# Mutating a nanobody against a YCII-related protein

The target is a YCII-related domain-containing protein from Actinomycetes.

Target sequence: MPRYLVELQYTVDRAGRQPLHPAHADNLHRLAEEGVLLLAGPLTGENAGILLYEADDREHLQRLLDEEPYVEGGIVARTRVREWAPGKGSWITGSSRPARSVGA

Starting nanobody, numbered sequentially along the chain: QVQLVESGGGLVQPGGSLRLSCVDSRSSSGYASQNWYRQAPGKERELVAALIGADYAYYADSVKGRFTISRDNAKNTVYLQMRDLKPEDTAVYYCNLQKGGIWEEQPWGQGTQVTVSS

Here is the predicted structure of the unmutated complex.
Amino acid sequence: MPRYLVELQYTVDRAGRQPLHPAHADNLHRLAEEGVLLLAGPLTGENAGILLYEADDREHLQRLLDEEPYVEGGIVARTRVREWAPGKGSWITGSSRPARSVGA
Amino acid sequence: QVQLVESGGGLVQPGGSLRLSCVDSRSSSGYASQNWYRQAPGKERELVAALIGADYAYYADSVKGRFTISRDNAKNTVYLQMRDLKPEDTAVYYCNLQKGGIWEEQPWGQGTQVTVSS
């Protein structure tokens, strides 16, 4: 299944997103339960969000994005979509930093 | 082909008022958000006010309490009522209407110049 790294650039700040936020959060929770949304969160210090989807193809991704409440609400000025094959990292493989016994 | 026509700009003294208008010449409806941006010389374009959905008005902190956004559906016109204008409000003001969904570059109008100078 292809994975897509998506950036949403918002037109309004957090206060302006509040009327749409309950529906946005509900949609993200539902997609996470379905295994379609792997990660999501706001960029610190930027008016944008990053999402990692696992979808059937780019057309399926587009339907998910079109149904996204911030998108439907017209507060997303730009999107950036990149297909991504994450192959390394503690969330992907068993490779992680060995624990350090600080003070032990 | 959507063409936005902004009007109502001009030269005004500090403390003055102006009402900007935005008309969509193609008479479209169903916008998810209806927005006013401004761009001062040497600065990035910034959102000033937005109508989100039917009844939520958003304002940038720099204009809150002084500017009012509204829509007249019968005239297919979005207004920005500006009061207590300040020199820092000097900019070209742009209307932007977004239907939601597909995220391509949104159409911009030509803008209307607002100059606040004593």

All structures and effects described here come from computation, and none was measured experimentally.

1. What does Y58F/G101E do to the starting nanobody, our first template? Y58 in CDR2 lies against target V12, D13 and G16 and hydrogen-bonds to D13, while G101 in CDR3 grazes target D66 and V71. Computed binding drops sharply, leaving no reliable pose. Phenylalanine lacks the hydroxyl that probably bonds to D13, and glutamate brings negative charge near D66, so either could be responsible.

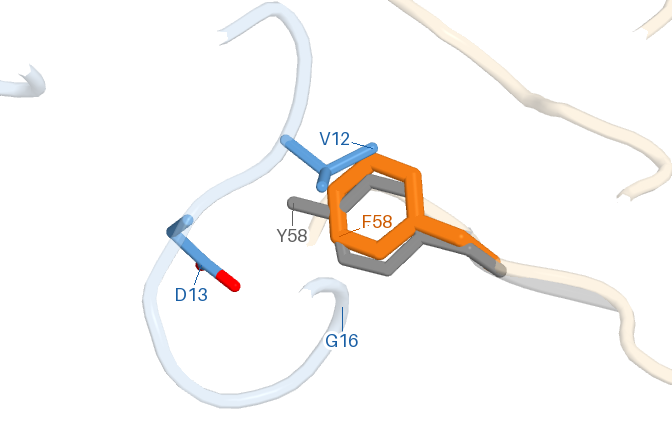
Y58F laid onto the template's pose, with the old side chain gray, the new one orange and target V12, D13 and G16 blue. Throughout, dashed lines are the polar contacts of just the one model drawn; a bond that most other predictions lack is treated as absent in the text.

2. How does S33Y fare? S33 in CDR1 rests on target G74 and hydrogen-bonds to its backbone. The candidate ranks far worse and cannot be placed with confidence. A bulky ring probably does not fit where serine sits so close to the target's main chain.

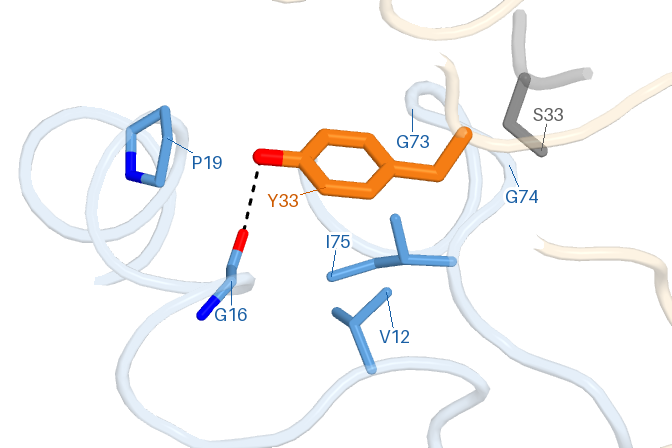
S33Y with target V12, G73, G74 and I75.

3. What about A32T, next door? The alanine sits against target G73. Computed binding falls steeply, and no dependable pose emerges. Threonine branches right beside the backbone, which may be awkward against this loop.

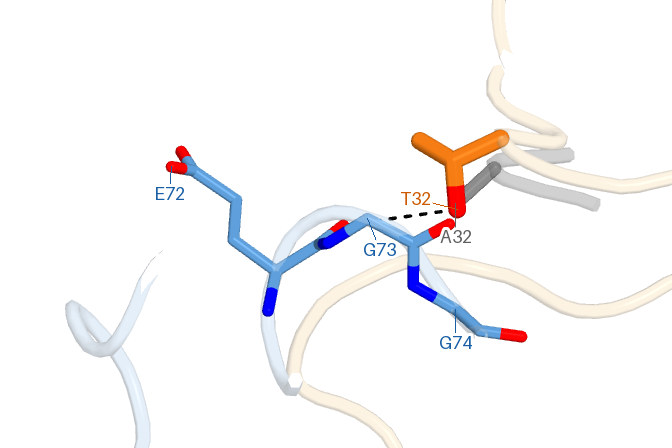
A32T with target E72, G73 and G74.

4. What happens with Y56P/G101W? Y56 in CDR2 covers target G16 and P19 and hydrogen-bonds to the backbone of A15, while G101 skims D66 and V71. This candidate ranks much worse, with its placement uncertain. Proline removes the aromatic ring and constrains CDR2, and tryptophan may crowd CDR3, but their effects cannot be separated.

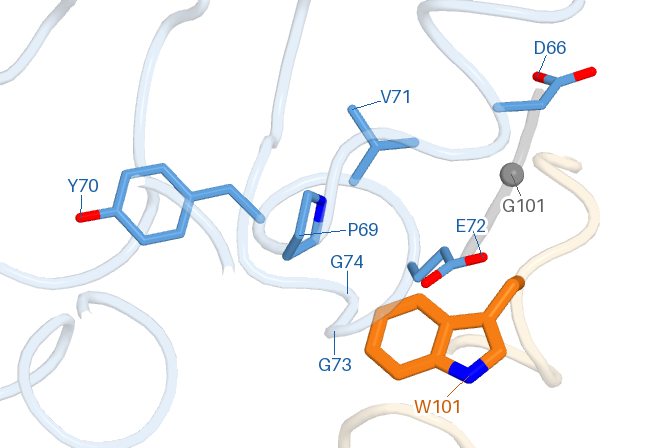
G101W laid onto the template's pose, near target D66, V71 and E72.

5. How about S33R/G101E/E105K? S33 bonds to target G74, G101 lies lightly against D66 and V71, and E105 has no lasting contact. Computed binding goes far down, without a trustworthy pose. Arginine may crowd position 33, as suspected for tyrosine, though the other mutations could also contribute.

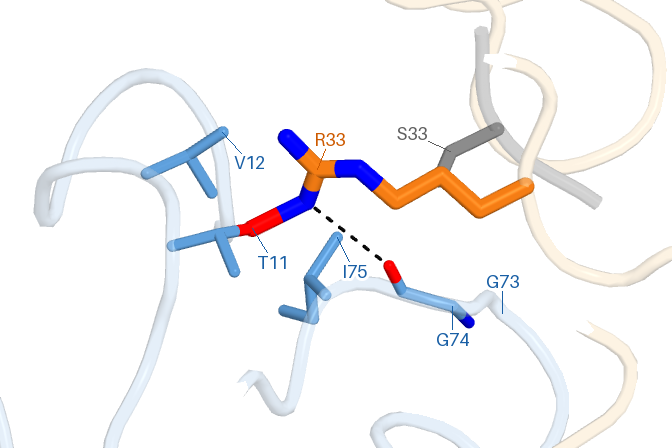
S33R with target T11, V12 and G73 to I75.

6. Does G53K make a difference? This CDR2 glycine has no steady contact with the target. The ranking is essentially unchanged, and the template stays. The lysine only brushes target L20, apparently finding no partner for its charge.

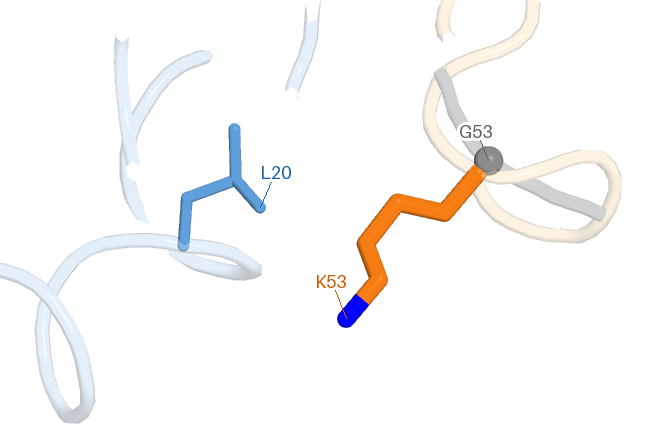
G53K with target L20.

7. What does Y58L do? The tyrosine meets target V12, D13 and G16 and hydrogen-bonds to D13. The candidate ranks far below the template and has no convincing pose. This isolates position 58, suggesting that hydrophobicity cannot stand in for the ring and its hydroxyl.

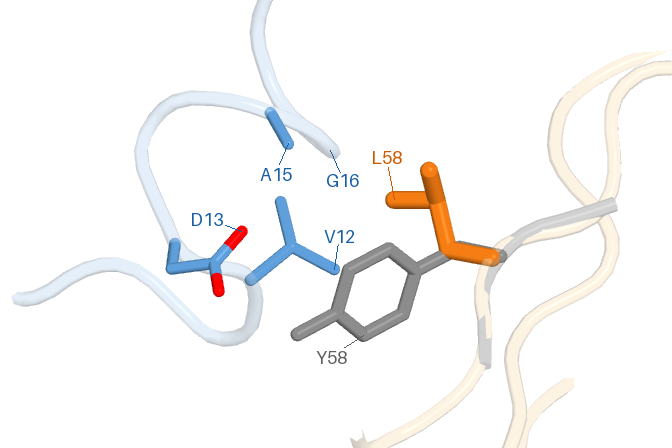
Y58L laid onto the template's pose, near target V12, D13, A15 and G16.

8. How does CDR3 respond to Q98M/G100V/I102G? Q98 leans on target G74, G100 grazes V71, E72 and G74, and I102 just reaches D66. Computed binding goes down heavily, and the pose is unresolved. Removing one glycine and adding another may reshape the loop, but no single mutation can be blamed.

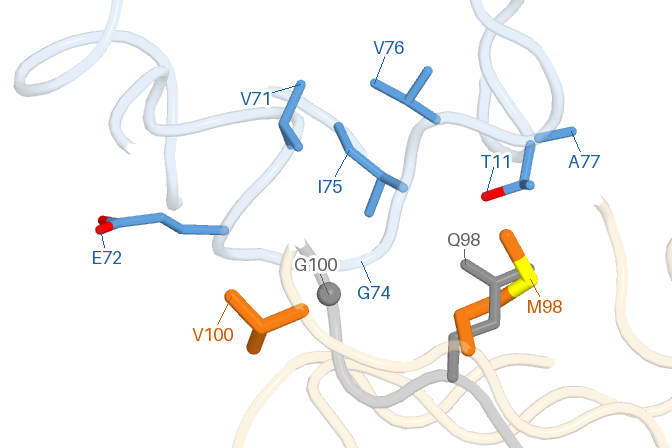
Q98M and G100V with target V71, E72, G74 and V76.

9. And I102V/W103N/E104A, further along CDR3? I102 has only a glancing contact with target D66, W103 lies on V71 and V76, and E104 makes no steady contact. Computed binding goes up, and this becomes the template. V102 nestles against target Q62, L65 and T79, while N103 contacts T79 and hydrogen-bonds to its backbone. A104 stays clear. Together, the smaller residues seem to let the loop settle between a target helix and strand.

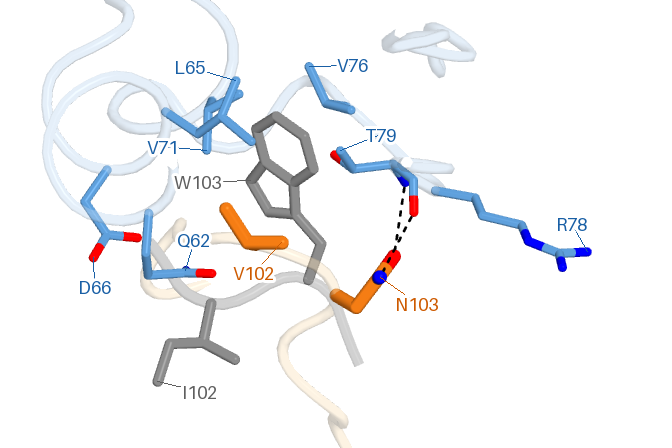
W103N and I102V with target Q62, L65, D66, V71, V76 and T79.

10. What comes of G53K/K99G on this template? G53 has no regular partner, and K99 in CDR3 only skims target E72. The candidate ranks better, and both mutations are carried forward. K53 now forms a salt bridge with target E72 and rests on G73, while G99 brushes V71 and G74. Binder V102 gains a backbone hydrogen bond to D66, Q106 bonds to the backbone of A77, and framework L47 meets T11, although G101 loses a backbone bond with V71. Since G53K alone was neutral earlier, the lysine's usefulness probably depends on the changes in CDR3.

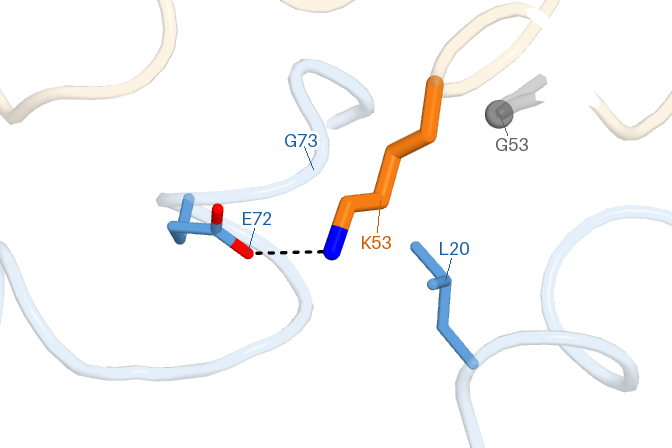
G53K with target L20, E72 and G73.

11. Where does Y56L/Y58R/G101A lead? Y56 rests on target P19, Y58 covers V12, D13 and G16 with its bond to D13, and G101 grazes D66 and V71. Computed binding plunges, and no credible pose is found. Arginine could in principle pair with D13, but losing both tyrosines or the glycine's flexibility may outweigh that.

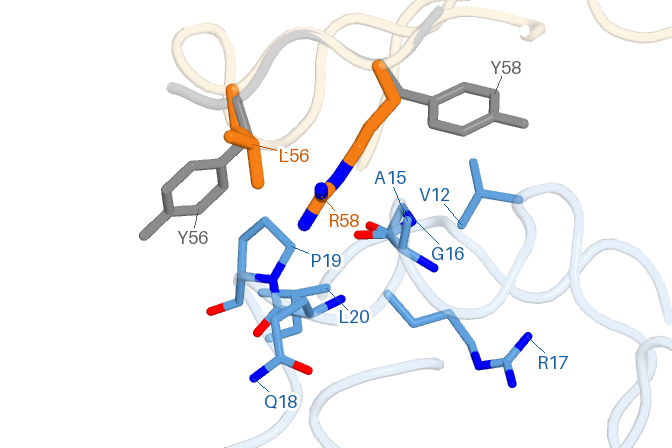
Y58R and Y56L laid onto the template's pose, near target V12, G16 and P19.

12. What is the effect of K53R/Y56A? K53 pairs with target E72 and touches G73, and Y56 lies on P19. The result ranks far worse. R53 keeps the charge but sits on target L20 without the salt bridge, and A56 offers P19 much less surface. Binder Q106 also loses its bond to A77. These losses apparently outweigh a new hydrogen bond from Q98 to the target's V76 backbone and a salt bridge from E105 to target R78.

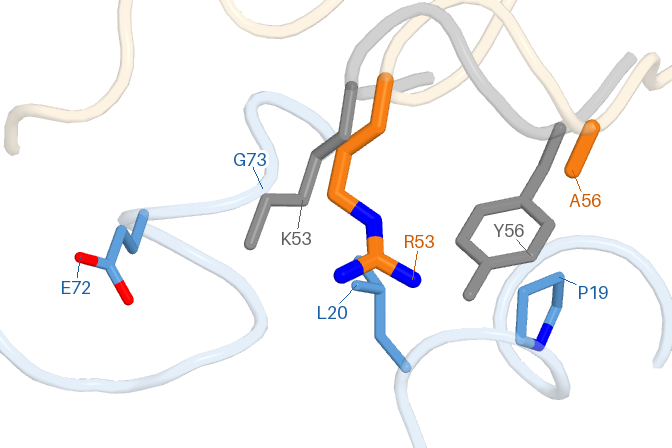
K53R and Y56A with target P19, L20, E72 and G73.

13. How does S33A/Q98R/Q106N compare? S33 and Q98 both touch target G74, with S33 bonding to its backbone, and Q106 bonds to the backbone of A77. Computed binding holds about level, so the template is kept. A33 and N106 lose those hydrogen bonds, and binder V102 leaves Q62. R98, however, stretches along target G74, V76 and A77 and bonds to the backbone of the latter two, plausibly offsetting the losses.

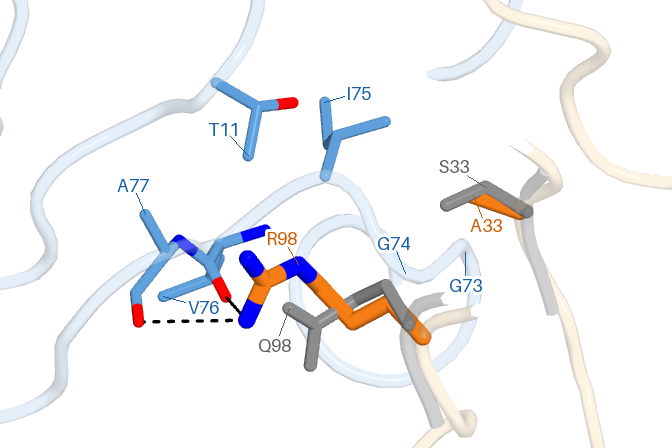
Q98R and S33A with target G74, V76 and A77.

14. How does S33Y behave on the current template? The serine still touches target G74 and bonds to its backbone. Once more the candidate ranks much worse and lacks a reliable pose. The mutations adopted since the first attempt do not seem to have made room for a ring.

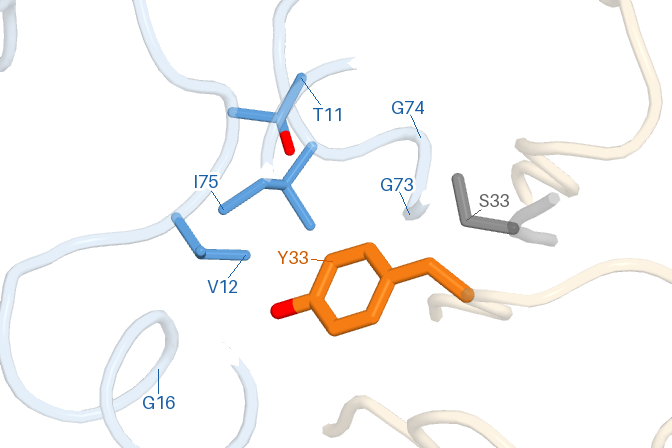
S33Y with target T11, V12 and G73 to I75.

15. What does A32R bring? The alanine contacts target G73. The ranking hardly moves, and the mutation is not adopted. R32 spreads over target E72, G73 and G74 and forms a salt bridge with E72. Binder Y56 gains a bond to the G16 backbone, while S33 stops packing against G74. The new bridge may add little because K53 already serves E72. Size alone is unlikely to explain the threonine result, though that used an earlier template.

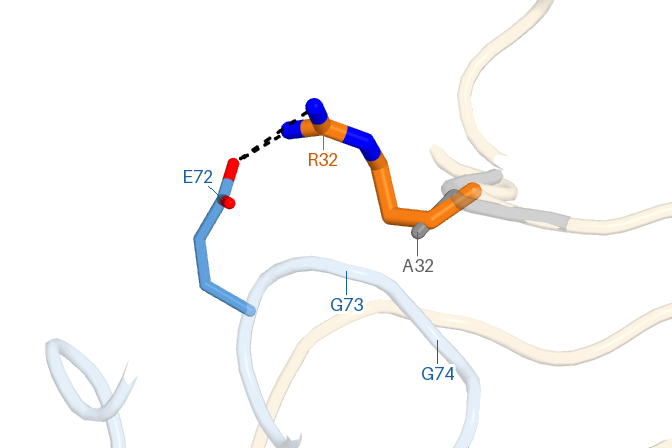
A32R with target E72, G73 and G74.

16. Does D55I matter? This CDR2 aspartate has no consistent contact with the target. Computed binding rises, making this the new template. Isoleucine makes no steady contact either, so contacts do not explain the gain. Removing a negative charge near an acidic surface might help, but that is speculation.

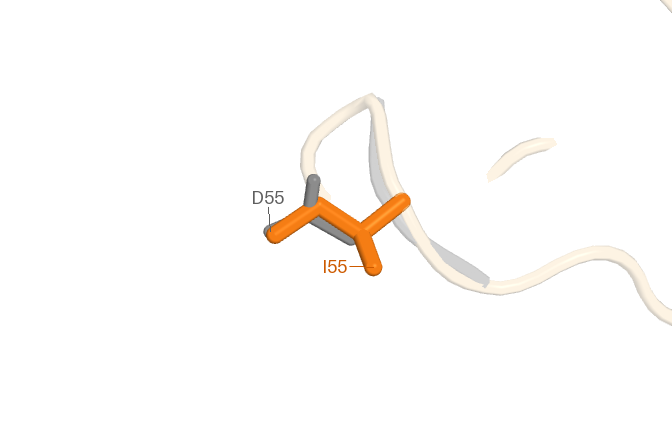
D55I, with no target residue close enough to be drawn.

17. What follows from K53F/Y56I/G99Y? K53 holds the salt bridge to target E72, Y56 rests on P19, and G99 skims V71 and G74. This candidate ranks far worse. F53 lies against target L20, E72 and G73 but cannot form a salt bridge. I56 still meets P19, and Y99 adds no real contact. Binder V102 also loses its packing on Q62 and D66, and N103 its bond to T79, so weakening in both CDR2 and CDR3 is a likely cause.

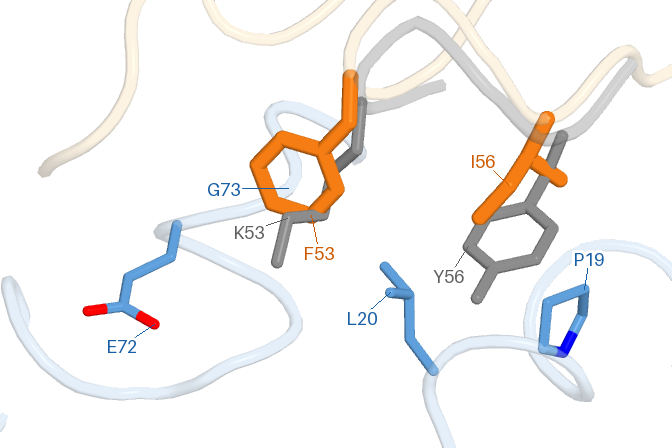
K53F and Y56I with target P19, L20, E72 and G73.

18. What does S33A do by itself? Serine sits against target G74, hydrogen-bonded to its backbone. Computed binding goes sharply down, with no well-defined pose. Alanine cannot be too bulky, so the missing hydroxyl is the likely reason. Its tolerance in candidate 13 may have depended on the extra bonds from R98.

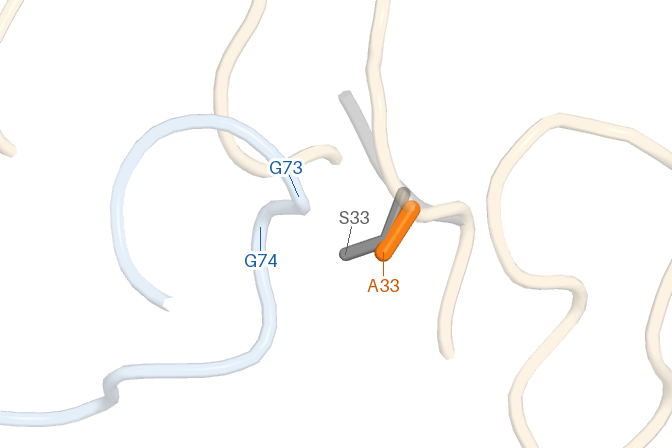
S33A with target G73 and G74.

The best design is candidate 16, which carries G53K/D55I/K99G/I102V/W103N/E104A. It ranks far better than the starting nanobody, and its interface is predicted with confidence.

Final sequence: QVQLVESGGGLVQPGGSLRLSCVDSRSSSGYASQNWYRQAPGKERELVAALIKAIYAYYADSVKGRFTISRDNAKNTVYLQMRDLKPEDTAVYYCNLQGGGVNAEQPWGQGTQVTVSS

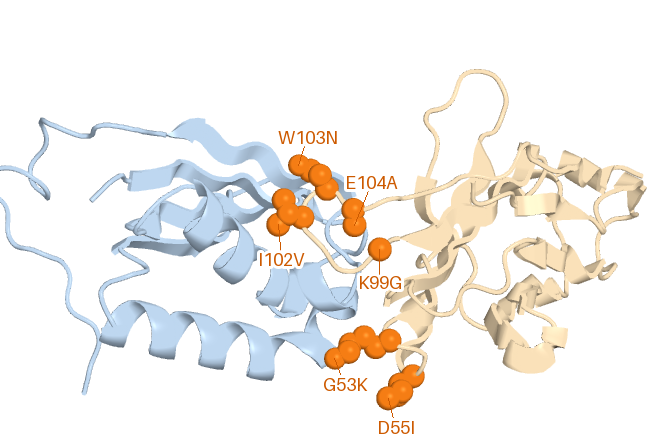
The whole final complex, with the target pale blue, the binder pale orange and side chains that differ from the start as orange spheres.

The predictions favor a small hydrogen-bonding residue at binder position 33, serine, against the backbone of target G74, and tyrosine at 58 to cover V12 and G16 and bond to D13. Binder A32, L47, I52 and Q98 supply packing on the target's T11–V12 and G73–I75 loops. Lysine at 53 is favored for pairing with target E72, in the company of G99. In CDR3, compact hydrophobic V102 fits against target Q62, L65, D66 and T79, while polar N103 and Q106 bond to the backbone of T79 and A77. Isoleucine is preferred to aspartate at 55 for reasons that remain unclear.

The predictions argue against enlarging S33 or dropping its hydroxyl without compensation, against threonine at 32, and against replacing Y58. Binder Y56, which rests on target P19, and the glycines at 100 and 101 also look best left alone, as does K53 once its salt bridge has formed, although these were only replaced alongside other mutations.